The target was a DUF4489 domain-containing protein from Bacillaceae.

Target sequence: MQTIPFLNCGKVFKVNLPKKLMNNDPPINLAAVKVNPRNIEMPCVLFNYSQILEFEIFGLNPSLSIVYRLVRKSNHTGKIKVLEKWTYKASEIFPTVVQNIKSIEPLVLNFCDCLDDRSNKSFTYIVQIEEIIVNNATFNITNQEISAIVSCGESE

Starting nanobody, numbered sequentially along the chain: QVQLVESGGGLVQAGGSLRLSCAASGFTFSIHAMYWYRQAPGKEREWVAAIEVDGGTTRYADSVKGRFTISRDNAKNTVYLQMNSLKPEDTAVYYCNVWLDDEEDPGANYWGQGTQVTVSA

Nothing was measured in a laboratory; all structures and effects came from a computer model's predictions of the interface.

## Step 1: position 31

Ile31→Tyr was predicted to weaken binding greatly, so the starting nanobody remained the working design. In CDR1, Ile31 had rested against the target's Thr77 and Gly78, its backbone hydrogen-bonded to target Lys73. The variant could not be placed reliably, suggesting that this spot suited a compact aliphatic group better than a large ring.

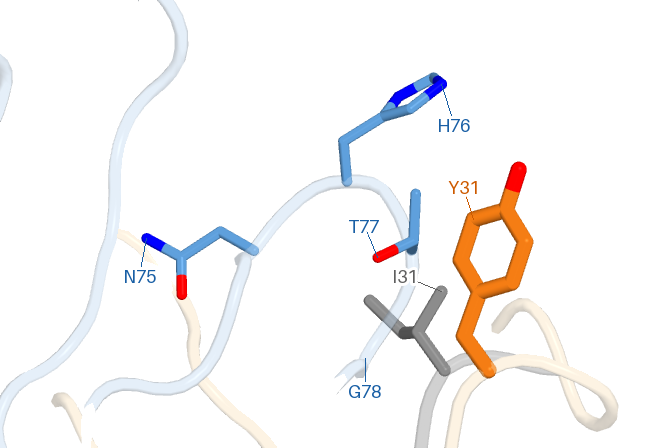
Ile31→Tyr beside target Thr77 and Gly78, with the old side chain gray, the new one orange and target residues blue. Only one of the repeated predictions is pictured each time, with dashes for its possible hydrogen bonds; some don't hold up in repeat predictions, and the text doesn't count them.

## Step 2: position 59

With Arg59→Ser, predicted binding fell sharply. This CDR2 arginine had hydrogen-bonded to the target backbone at Asn23 and Asp25. Serine was probably too short to reach that loop, and the model found no convincing binding mode.

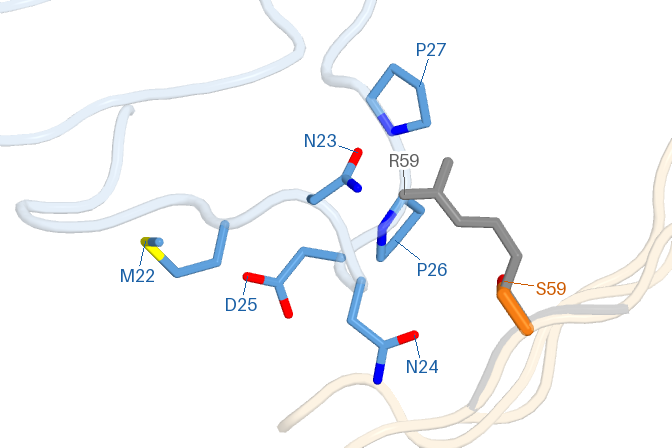
Arg59→Ser, overlaid on the earlier pose, near target Asn23 to Pro26.

## Step 3: positions 35 and 53

Tyr35→Phe + Val53→Pro came out behind in the prediction. Tyr35 in CDR1 had lain against target Pro26, and Val53 in CDR2 against target Gly78 and Lys79. Losing a hydroxyl or constraining the CDR2 backbone could each explain why the docking became uncertain.

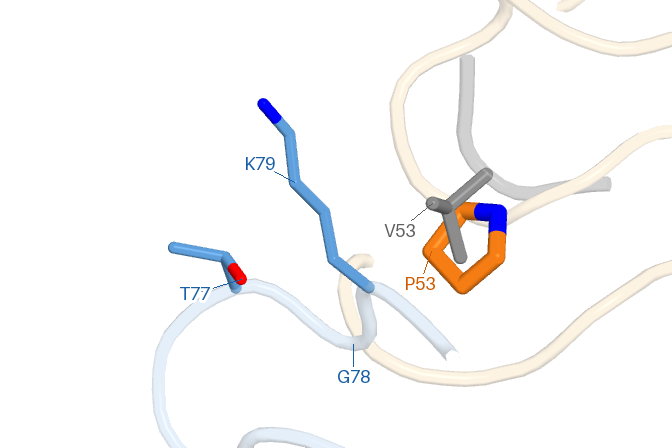
Val53→Pro beside target Thr77, Gly78 and Lys79.

## Step 4: position 103

Glu103→Arg improved predicted binding and entered the working design. The CDR3 glutamate had only grazed target Lys34, and the arginine found no lasting partner, so direct contact did not explain the gain. Nearby, however, the binder's Trp99 picked up target Val15, while Asp101 now met target Ile126 and formed a salt bridge with Lys73. Reversing one charge in this acidic loop may have let it settle differently.

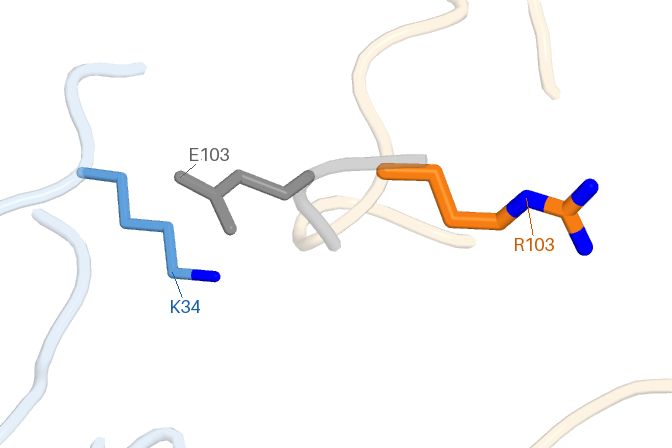
Glu103→Arg near target Lys34.

## Step 5: positions 31 and 104

Ile31→Lys + Glu104→Pro finished far behind the working design in the prediction, with no dependable placement. Lysine replaced the hydrophobic contact at target Thr77 and Gly78 with a positive charge near target Lys73. Glu104 had merely brushed target Lys11, but proline could have distorted CDR3, so either edit might have been responsible.

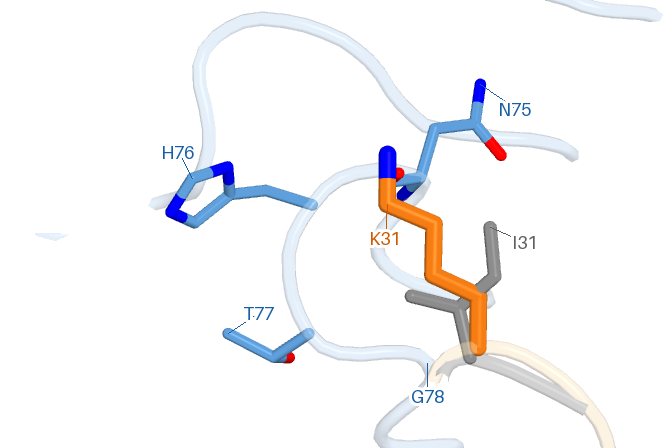
Ile31→Lys, overlaid on the earlier pose, near target Asn75 to Gly78.

## Step 6: positions 104 and 106

Glu104→Lys + Pro106→Lys greatly reduced predicted binding and left the orientation unresolved. Both CDR3 residues had made only light contact, Glu104 with target Lys11 and Pro106 with target Val12, Phe13 and Lys14. The added lysines may have been repelled by the target's own, or the loop may have needed proline's rigidity.

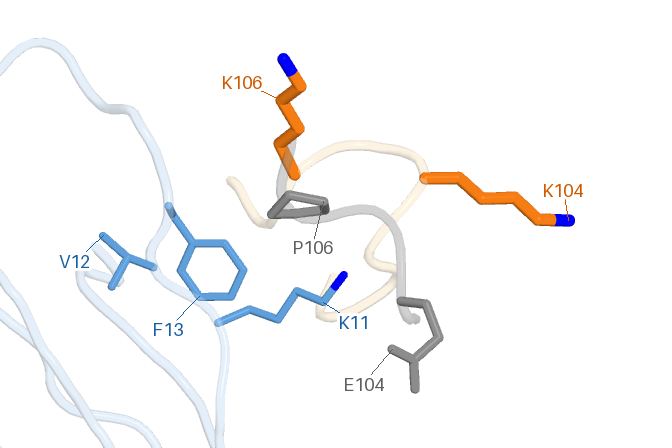
Glu104→Lys + Pro106→Lys beside target Lys11, Val12 and Phe13.

## Step 7: positions 102 and 104

A large loss of predicted binding followed Asp102→Asn + Glu104→Asn, and no well-defined complex emerged. Asp102 had skimmed target Lys34 and Asn75, and Glu104 target Lys11. The amides stayed polar but removed two negative charges, which may have attracted those lysines even without close contact.

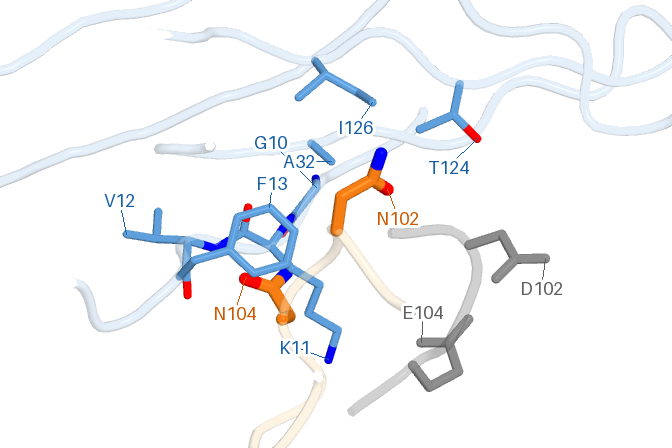
Asp102→Asn + Glu104→Asn, overlaid on the earlier pose, near target Gly10 to Phe13.

## Step 8: positions 59 and 99

Arg59→Tyr + Trp99→Met was predicted to weaken binding severely. In the working design, Arg59 bonded to the target backbone at Asn24 and Asp25, while Trp99 in CDR3 covered target Phe13, Val15 and Asn29. The variant, which could not be docked with confidence, gave up both a flexible hydrogen-bond donor and a flat aromatic face at these positions; their costs could not be separated.

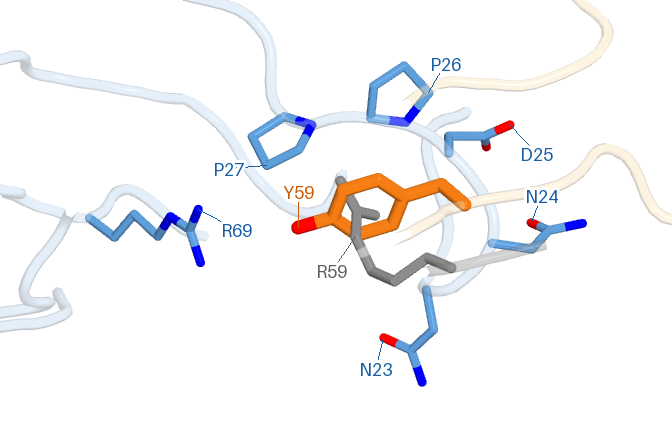
Arg59→Tyr beside target Asn23 to Pro27.

## Step 9: positions 35 and 104

Predicted binding was reduced by Tyr35→Pro + Glu104→Pro, and the arrangement of the complex became unclear. The edits removed the ring lying on target Pro26 and the acid near target Lys11. Proline lacks a backbone hydrogen-bond donor, so it may also have disturbed the nanobody's strand at position 35.

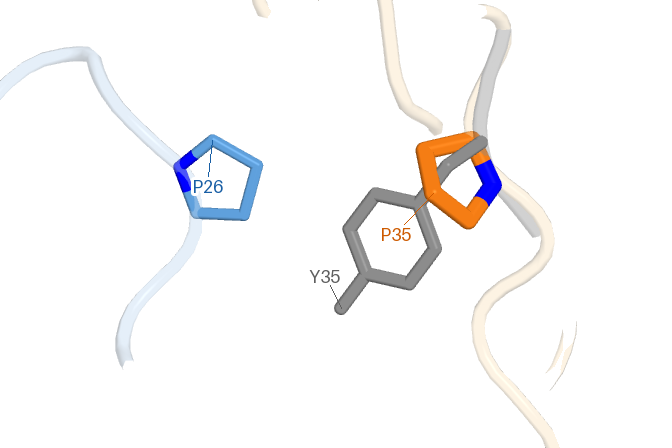
Tyr35→Pro, overlaid on the earlier pose, beside target Pro26.

## Step 10: positions 31 and 101

Ile31→Ser + Asp101→Met came out far behind in the prediction, without a credible binding geometry. Serine offered little nonpolar surface for target Thr77 and Gly78. Methionine might have matched Asp101's contact with target Ile126, but could not reproduce its salt bridge to target Lys73.

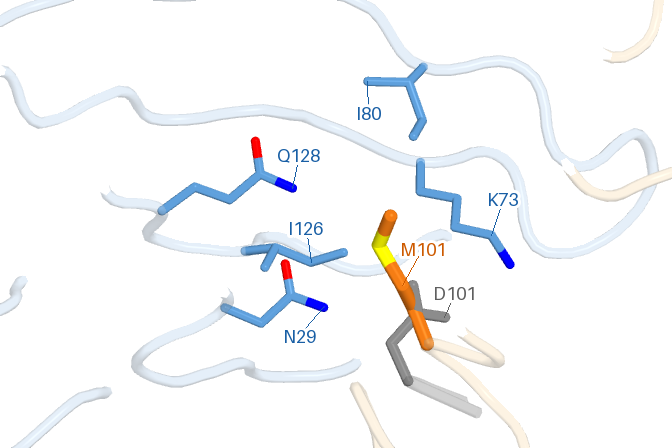
Asp101→Met near target Lys73 and Ile126.

## Step 11: positions 59 and 102

Arg59→Ala + Asp102→Ile cut predicted binding heavily, and the model could not settle on a complex. Alanine's side chain could not bond to the target backbone at Asn24 and Asp25, while isoleucine put a hydrophobic group near the polar target residues Lys34 and Asn75. Judging from step 2, losing the arginine might have been enough.

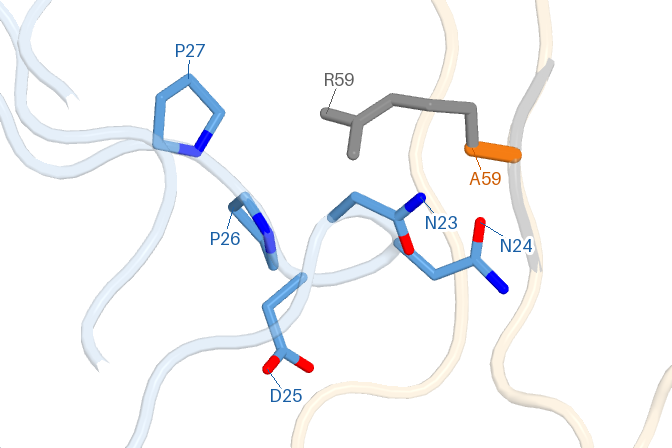
Arg59→Ala, overlaid on the earlier pose, beside target Asn23 to Pro27.

## Step 12: positions 99 and 106

For Trp99→Tyr + Pro106→Ile, predicted binding was much reduced and the placement doubtful. Tyrosine kept an aromatic ring for target Phe13, Val15 and Asn29, but added a hydroxyl that may have lacked a partner. Alternatively, replacing proline may have loosened CDR3 alongside target Val12 to Lys14.

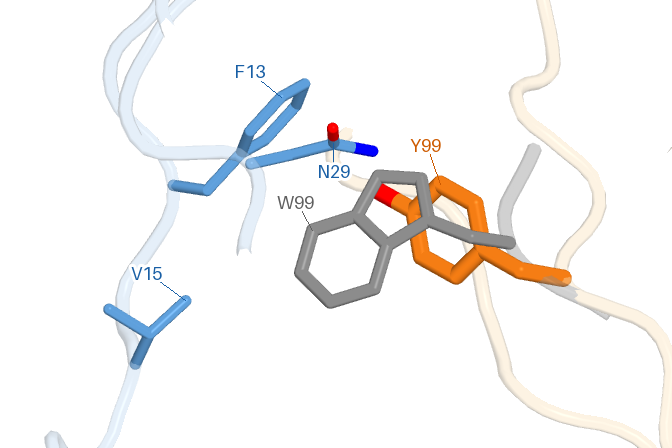
Trp99→Tyr beside target Phe13, Val15 and Asn29.

## Step 13: positions 59 and 101

Arg59→Leu + Asp101→Glu fell far behind in the prediction, again yielding no trustworthy complex. Leucine had no polar group for the target backbone at Asn24 and Asp25. Glutamate preserved the charge facing target Lys73 on a longer side chain, but with Arg59 also gone, its own effect remained unknown.

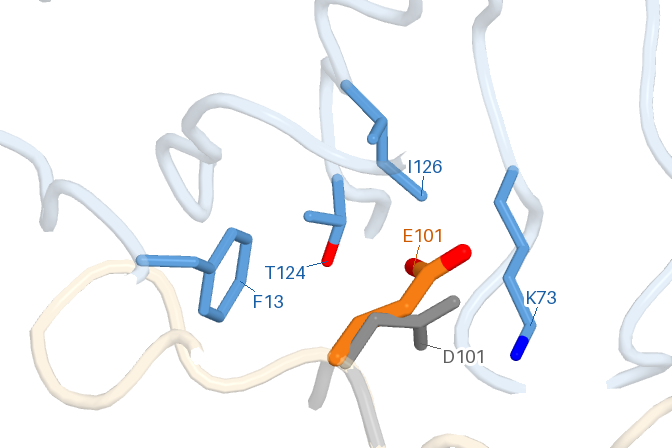
Asp101→Glu near target Lys73, Thr124 and Ile126.

## Step 14: positions 99 and 104

Trp99→Phe + Glu104→Asp was predicted to strengthen binding greatly, and both edits joined the working design. Phe99 retained target Phe13 and Asn29 but lost Val15, and Asp104 grazed target Lys11 as glutamate had. The binder's Ala108 newly pressed against target Phe13. The shorter side chains may have let CDR3 sit closer while keeping its aromatic ring and charge, though neither edit could be credited alone.

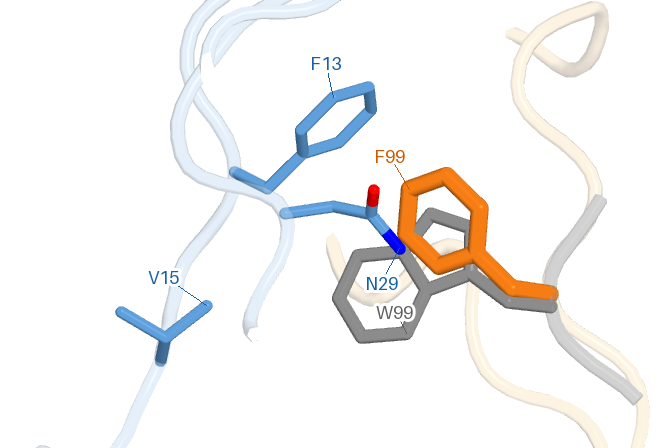
Trp99→Phe beside target Phe13, Val15 and Asn29.

## Step 15: positions 32 and 108

His32→Asn + Ala108→Gly came out ahead in the prediction and was kept. Both positions lost contact: in CDR1, the hydrogen bond from His32 to target Lys73 faded to a light touch, as did the packing of position 108 on target Phe13. Meanwhile, the binder's Asp105 gained a backbone hydrogen bond to target Lys11. Glycine's flexibility may have allowed CDR3 to adjust, but the edits were not tested separately.

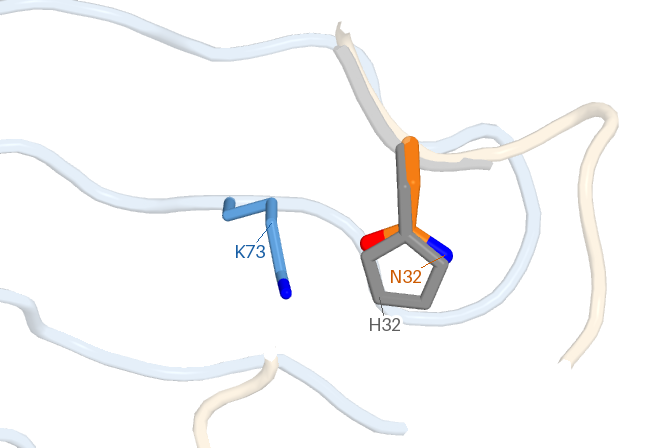
His32→Asn near target Lys73.

## What the predictions favored

The best design carried His32→Asn + Trp99→Phe + Glu103→Arg + Glu104→Asp + Ala108→Gly. Its interface was modelled with confidence, and its predicted binding was far better than at the start.

Final sequence: QVQLVESGGGLVQAGGSLRLSCAASGFTFSINAMYWYRQAPGKEREWVAAIEVDGGTTRYADSVKGRFTISRDNAKNTVYLQMNSLKPEDTAVYYCNVFLDDRDDPGGNYWGQGTQVTVSA

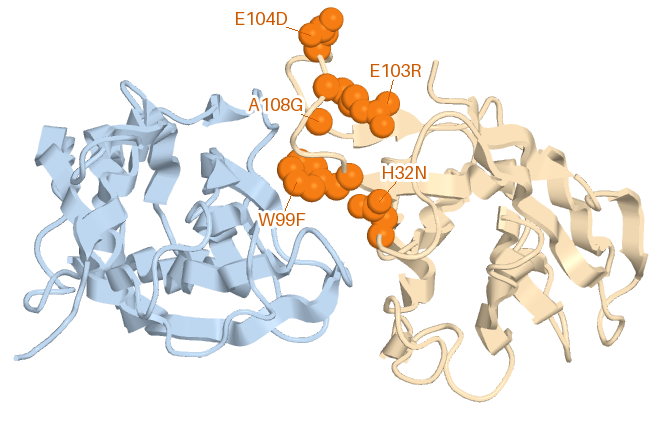
The final complex, with the target pale blue, the binder pale orange and side chains that differ from the start as orange spheres.

At the target's Asn24 to Pro26 loop, the predictions favored a long hydrogen-bond donor, the binder's Arg59, flanked by aromatic packing from Tyr35 and framework Trp47 and a backbone hydrogen bond from Tyr60. Target Thr77 and Gly78 suited the branched hydrophobic side chains of Ile31 and Val53. In CDR3, the preferred design set an aromatic ring, Phe99, against target Phe13 and Asn29, and an acid, Asp101, against target Lys73. The backbones of the binder's Arg103 and Asp105 bonded to target Lys11, and that of Pro106 to target Lys14.

The predictions argued most directly against shortening Arg59 or putting a bulky ring at position 31. Less certainly, since the edits came in pairs, they disfavored introducing prolines, replacing Pro106, or removing the negative charges at binder positions 101, 102 and 104, which faced target lysines.